# Designing a nanobody against a bacterial DUF4402 domain-containing protein

Target sequence: MGSVIIALIQGGPASGVDLSIIETVALDFGAIIDDDGVVVLGLADAITADPAGIHVGGAVFTGQYTISGDPFAAFSLSIVGSTAAGLTIDTFTTSEGVPPLLSVALNGGGELDLRLGATLTIDSGVAAPGLDQLLSYVITIDYN

Starting nanobody, numbered sequentially like the target: EVQLVESGGGLVQAGGSLRLSCVASGINVENSVLAWYRQPPGNERDWVATIASGKTFYADSVKGRFTVSRDNAKNTLYLQMNSLEPEDTATYYCWDMQLDIWGQGTLVTVSS

Predicted complex (target, then binder):
């Protein structure tokens, strides 16, 4: 069983340069079996916790995003996960800290590269084995 | 800084009950992925239970006997252990699975 994660990204009201975000690497937990458990995806393309042993292979990717806007501008960032078909993605970590982030600064080029980790939980009584599962989360960014 | 401090361990007879506590600082247990592990004497740490996303998960060896819960106002994670067996003798640790932070452990000894 593989996993497929689609990020839904929202920007706040614009200032001089609109605040924007693009996904450069999609977050992916690799191959997960249909058993109850919790899997934590870290910030370096690796599963960092899998107590029940439900991660069984496949390539693992930390999510990666480029945020763009006014040079040095501060913005807030929050993330809301989702539940579908017995799978929940939530409890995120980022290279800038644990969301919600109240003030993160763009660099002098008006950019920030963001790495994103997450927690996946599985309720095997509901999950549909043998098919890719579609989960989403919403990243919201706003100028301060 | 983030700290986890376990307490509540002790000597208990087989069939007895014990509740362990893990008091957290620097994080909110409500929004954390937390686990209990145990290390029997002379052995490696074994997973006991996890609480994540409002759901609880247990190793087969403890299902039906152990219950994990939390008190958000006290920022504390609990492990209620019932029907204890000598094989439950171990040092019990709490672990923040995302931050990779461990407590120092509390010893539980179950005598026959």
């Amino acid at each position: 069983m593989g996993s497929v994660i689609i990020a839904l990204i929202q920007g706040g009201p614009a200032s001089g340069v609109d605040l924007s975000i693009i996904e450069t690497v999609a977050l992916d937990f690799g191959a997960i079996i249909d058993d109850d458990g919790v899997v934590v995806l870290g910030l370096a393309d690796a599963i960092t916790a899998d107590p029940a042993g439900i991660h069984v292979g496949g390539a693992v990717f930390t999510g990666q995003y480029t945020i763009s806007g006014d040079p040095f501008a501060a913005f807030s960032l929050s993330i809301v996960g989702s539940t579908a078909a017995g799978l929940t993605i939530d409890t995120f970590t980022t290279s800038e800290g644990v969301p919600p982030l109240l003030s993160v600064a763009l660099n002098g080029g008006g950019e920030l590269d963001l790495r994103l980790g997450a927690t996946l939980t599985i309720d095997s009584g509901v999950a549909a084995p043998g098919l890719d599962q579609l989960l989403s989360y919403v990243i919201t960014i706003d100028y301060n | 800084e983030v700290q986890l401090v376990e307490s509540g361990g002790g000597l208990v007879q087989a069939g007895g009950s014990l509740r362990l506590s893990c008091v957290a600082s620097g994080i909110n247990v409500e929004n954390s992925v937390l686990a209990w592990y145990r290390q029997p004497p002379g052995n490696e740490r074994d997973w006991v239970a996890t609480i994540a996303s409002g759901k609880t998960f247990y190793a087969d060896s403890v299902k039906g006997r152990f219950t994990v819960s939390r008190d958000n106002a006290k920022n504390t994670l609990y492990l209620q252990m019932n029907s204890l067996e000598p094989e439950d003798t171990a040092t019990y640790y709490c672990w923040d699975m995302q931050l990779d932070i461990w407590g120092q452990g509390t010893l539980v000894t179950v005598s026959s």

All structures and binding outcomes here come from computation, not from experiment.

## CDR2 and CDR3

What does S53G+M97L, with one mutation in CDR2 and one in CDR3, do to the starting design?

Prediction: It underperforms in silico by a wide margin. The binder's S53 hydrogen-bonds to target D90, and its M97 rests against target V38, V40, A49 and P51. The mutant has no reliable binding pose. Glycine lacks the hydroxyl, and branched leucine may fit poorly where flexible methionine lies, so either could be responsible.

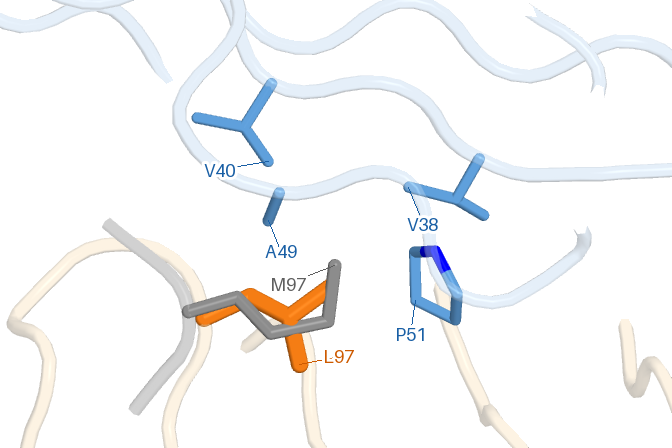
M97L beside target V38, V40, A49 and P51, with the old side chain gray, the new one orange and target residues blue. Each close-up shows one of several predicted models, with close polar atoms joined by dashes; the description keeps to bonds found in a majority of the models.

How does the starting design respond to A52W+F57H in CDR2?

Prediction: Binding is expected to be sharply reduced. In the baseline, still the starting design, binder A52 touches target V38, while F57 covers target D36, G37, V38 and T121. The model cannot place the mutant with confidence. Tryptophan may be too bulky for an alanine's space, though its effect cannot be separated from the histidine's.

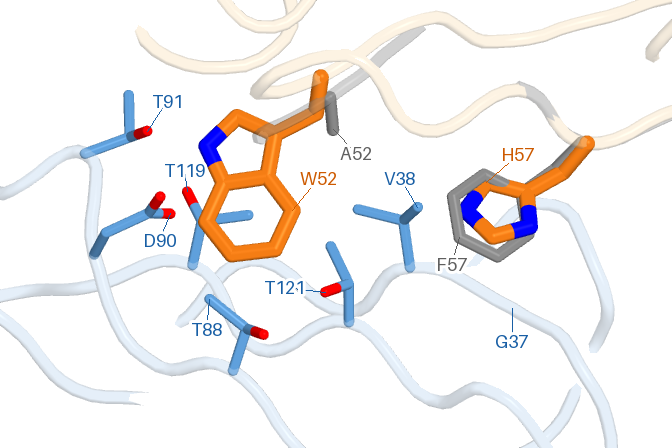
A52W+F57H overlaid on the baseline pose, near target G37, V38, D90 and T121.

What happens with M97Y+Q98H in CDR3?

Prediction: The mutant is far less likely to bind, by the model. It replaces both M97, with its largely nonpolar contacts, and binder Q98, which lies against target T91 and T93 and hydrogen-bonds to the T91 backbone and to T119. No dependable pose emerges. Two adjacent rings may be hard to accommodate here.

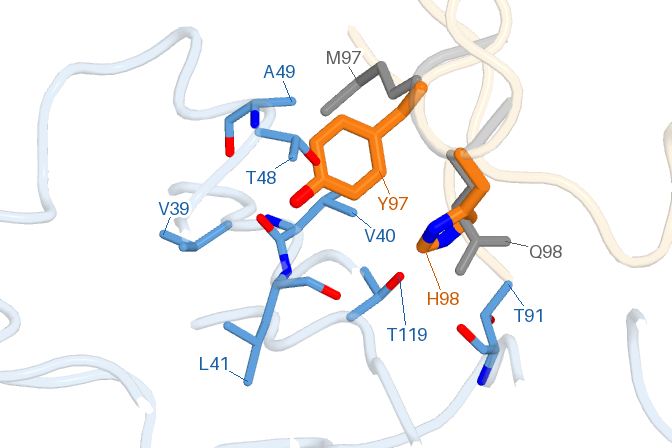
M97Y+Q98H overlaid on the baseline pose, near target V40, A49, T91 and T119.

How does S53T+K55L+Q98P, spanning both loops, compare?

Prediction: It outperforms the starting design in silico and becomes the baseline. The binder's T53 keeps serine's hydrogen bond to target D90. Where K55 only grazed target G86, T88, T121 and D123, L55 settles against D123. P98 retains contact with target T91 but gives up glutamine's hydrogen bonds, and binder A52 leaves target V38. Closer packing or a stiffer CDR3 might outweigh these losses, but no single mutation can take the credit.

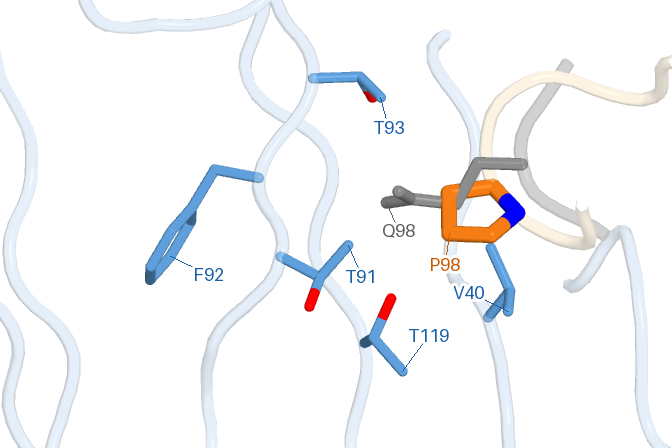
Q98P with target V40, T91, T93 and T119.

## The loops and the strand beneath CDR3

What follows from V33L+L55F+F57P, in CDR1 and CDR2?

Prediction: These mutations are predicted to destabilize the complex severely. In the baseline, binder V33 sits against target T91 and T119, L55 against D123, and F57 across D36, G37, V38 and T121. The mutant finds no convincing pose. Larger side chains at 33 and 55 could crowd the interface, and proline could distort the CDR2 backbone.

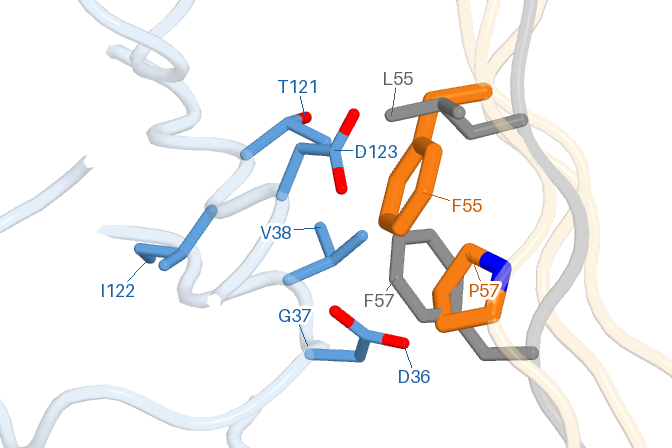
L55F+F57P near target D36, G37, V38, T121 and D123.

What is the effect of F57L+W95V, in CDR2 and at the base of CDR3?

Prediction: Modelled binding is essentially unchanged, and the baseline stays. The binder's L57 still meets target D36, G37 and V38, while L55 takes over the contact with T121. V95 loses tryptophan's contact with target A49. Binder M97 also slips off V38 and A49, and framework W47 off target A52. Neither replaced aromatic ring appears essential, although opposing effects could be cancelling.

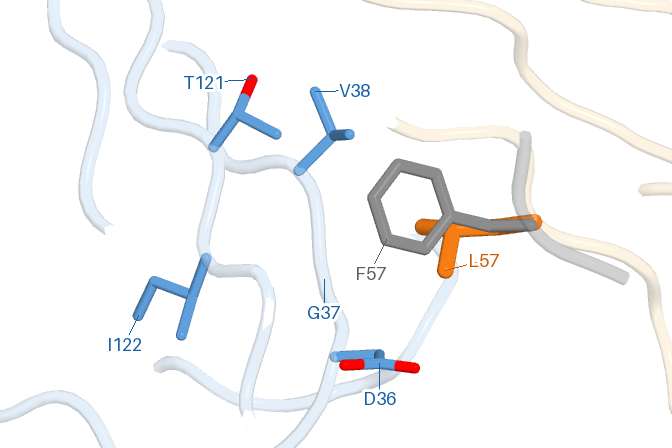
F57L with target D36, G37, V38 and T121.

How does the baseline fare with L55P+P98L, which swaps a leucine and a proline between the loops?

Prediction: The mutant underperforms in silico. Binder position 55 trades target D123 for T121, and L98 reaches target V40 in addition to T91. The contacts alone do not explain the decline. Proline restricts the backbone, which may suit CDR3 better than this part of CDR2.

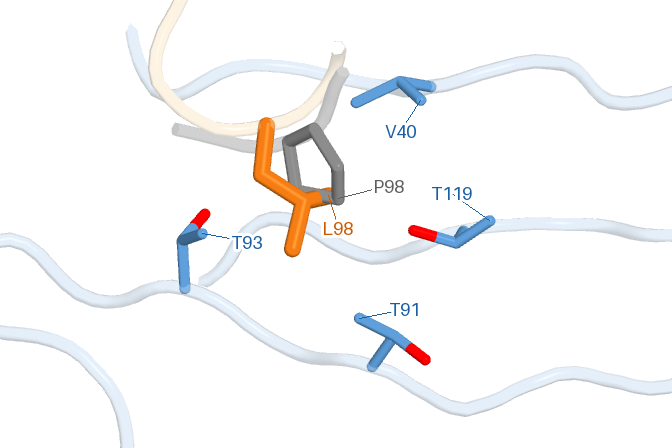
P98L with target V40, T91, T93 and T119.

What about L99D alone, in CDR3?

Prediction: Computed binding is greatly reduced. Leucine and aspartate both only brush target T93 and V98, so the contacts offer little explanation. A negative charge may be costly beside these uncharged residues, or leucine may help hold CDR3 in shape.

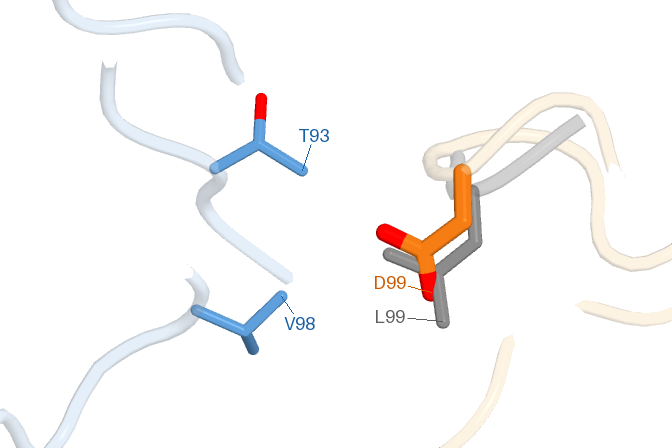
L99D beside target T93 and V98.

## Around target D90 and V38

How does T53Y+F57K in CDR2 compare with the baseline?

Prediction: The model makes it much less likely to bind. The mutations replace the binder's hydrogen-bond partner for target D90 and the ring covering target D36, G37, V38 and T121, and no trustworthy pose results. Tyrosine has a hydroxyl but holds it much farther out than serine or threonine does. Lysine's charge may also be unwelcome near V38.

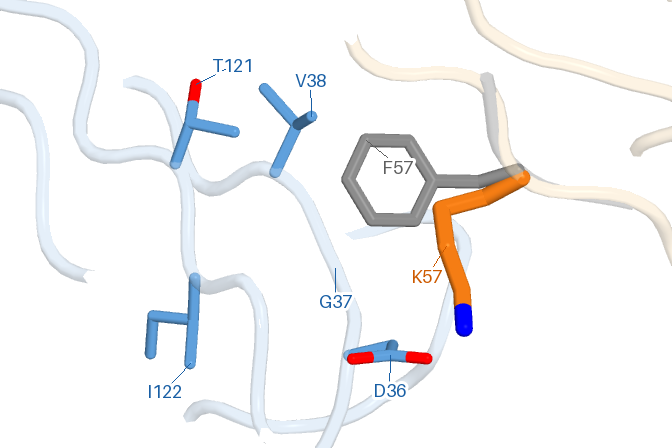
F57K overlaid on the baseline pose, near target D36, G37, V38 and T121.

What comes of F57D+M97Y+P98H, across CDR2 and CDR3?

Prediction: It underperforms heavily in silico, and the nanobody adopts a different pose. Binder D57 leaves the V38 region for target F72 and G108, hydrogen-bonding to the G108 backbone. Y97 also moves away, touching target D70 and P71 and hydrogen-bonding to D70. H98 has no lasting contact, whereas proline met target T91. These new hydrogen bonds evidently do not make up for the original interface.

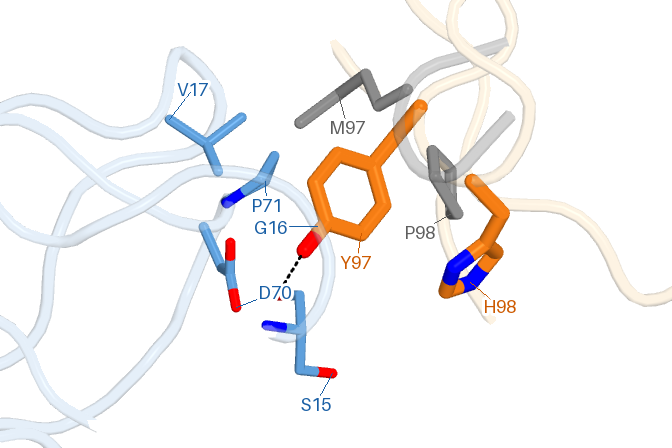
M97Y+P98H near target V17, D70 and P71, with the baseline binder overlaid on the mutant's pose.

What does T50K, at the start of CDR2, do by itself?

Prediction: It is predicted to destabilize the complex strongly. The binder's T50 lies against target V38, and with lysine there the model settles on no clear pose. A long, charged side chain probably fits badly against this nonpolar residue.

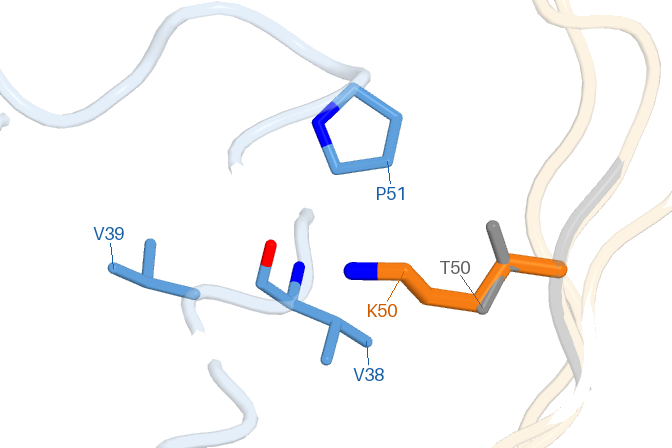
T50K overlaid on the baseline pose, near target V38, V39 and P51.

## Around target D36, T88 and T91

What is the result of F57N alone, in CDR2?

Prediction: Modelled binding is improved, and the mutant becomes the baseline. Unlike the broadly packed phenylalanine, N57 makes only glancing contact with target D36, G37 and A52. However, binder A52 regains target V38, and L55 gains target D36 and G37. Removing the ring may let the rest of CDR2 sit closer.

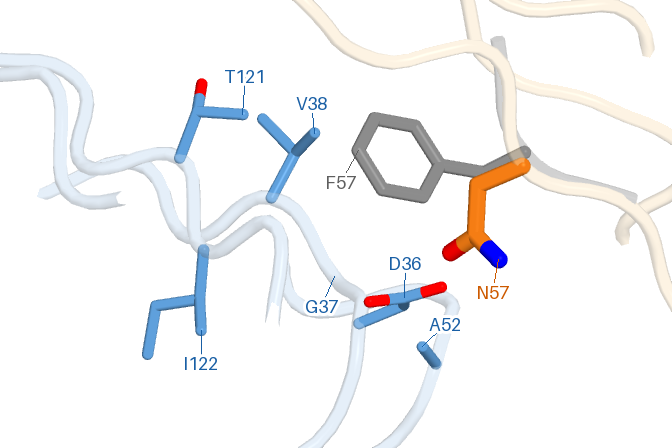
F57N with target D36, G37, V38, A52 and T121.

How does this baseline respond to V33T+M97L+L99T, in CDR1 and CDR3?

Prediction: The mutant underperforms badly in silico and cannot be positioned reliably. Threonines add polarity where binder V33 met target T91 and T119 and where L99 skimmed target T93 and V98. Leucine replaces the methionine spanning target V38, V40, A49 and P51. Every mutant altering M97 has fared much worse, but each carries other mutations too.

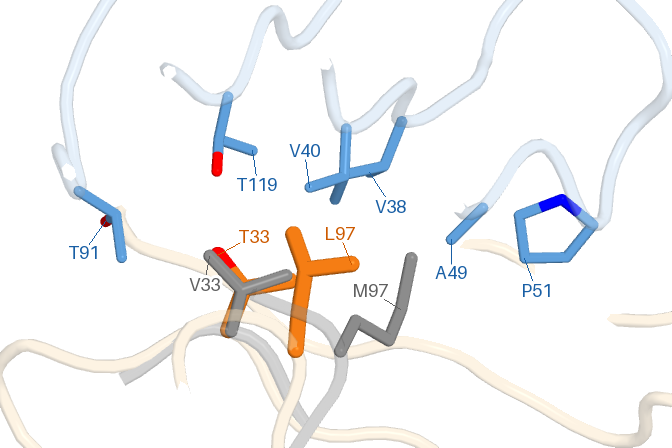
V33T+M97L overlaid on the baseline pose, near target V38, V40, A49, P51, T91 and T119.

What does N57V in CDR2 do on its own?

Prediction: Expected binding is about unchanged, so the baseline keeps N57. Valine rests against target D36 and G37, which asparagine scarcely reached, but binder L55 loses G37. The position seems to accept a compact neutral side chain, whether polar or nonpolar.

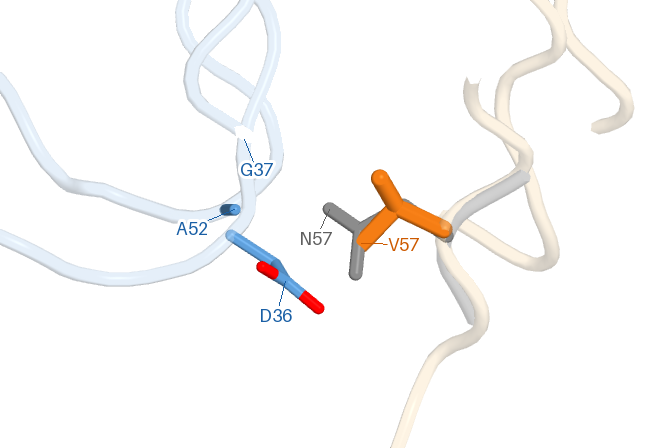
N57V with target D36, G37 and A52.

And how does G54T+N57V, both in CDR2, compare?

Prediction: The pair is predicted to stabilize the complex and is carried forward. Binder G54 only grazed target D123, whereas T54 packs against target T88 and hydrogen-bonds to it. Binder T53 shifts its packing from T88 to D90, V57 touches target D36, and L55 loses target G37. Since N57V alone makes little difference, G54T is the likely source of the gain.

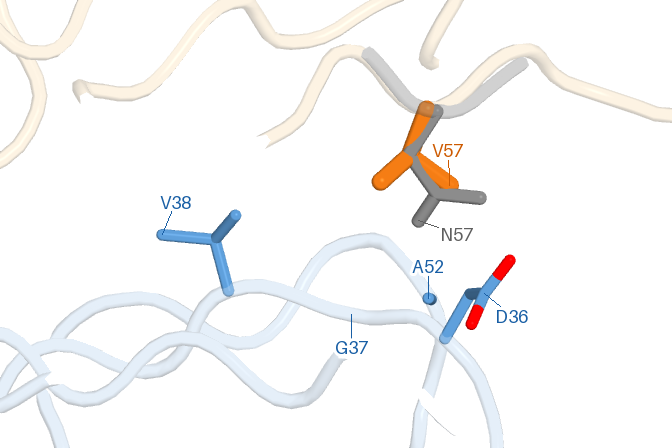
N57V with target D36, G37, V38 and A52.

## The whole interface

The best design carries S53T+G54T+K55L+F57V+Q98P. It far outperforms the starting nanobody in silico, and its interface is modelled with confidence.

Final sequence: EVQLVESGGGLVQAGGSLRLSCVASGINVENSVLAWYRQPPGNERDWVATIATTLTVYADSVKGRFTVSRDNAKNTLYLQMNSLEPEDTATYYCWDMPLDIWGQGTLVTVSS

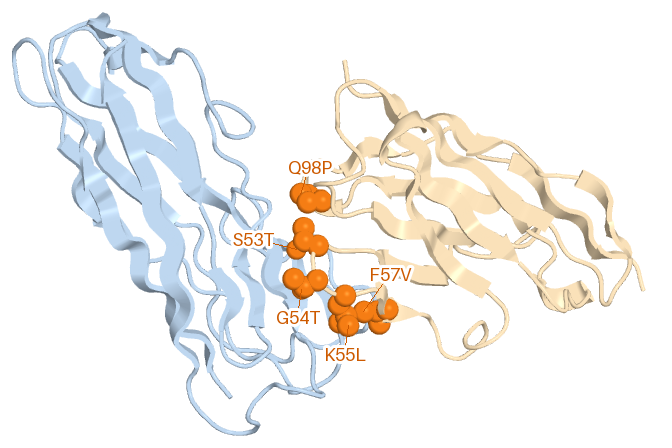
The final complex, with the target pale blue, the binder pale orange and the side chains that differ from the start as orange spheres.

The predictions favor uncharged packing on the target patch formed by V38, V40, A49 and P51. Binder M97 spans it, with T50 and A52 against V38 and W47 against target P51 and A52. Binder W95 also touches A49 but seems replaceable. Nearby, V33 meets target T91 and T119, and P98 meets target V40 and T91.

In CDR2, the predictions favor short hydroxyl-bearing side chains at 53 and 54, hydrogen-bonding to target D90 and T88. Leucine at 55 lies across target D36, T121 and D123, and a compact neutral residue such as asparagine or valine suits 57.

The clearest things to avoid, by the model, are lysine at binder position 50 and aspartate at 99. Replacing V33 or M97, putting large rings at 52 or 53, and placing a charge or proline at 57 also look unfavorable, though these changes were tested only in combination.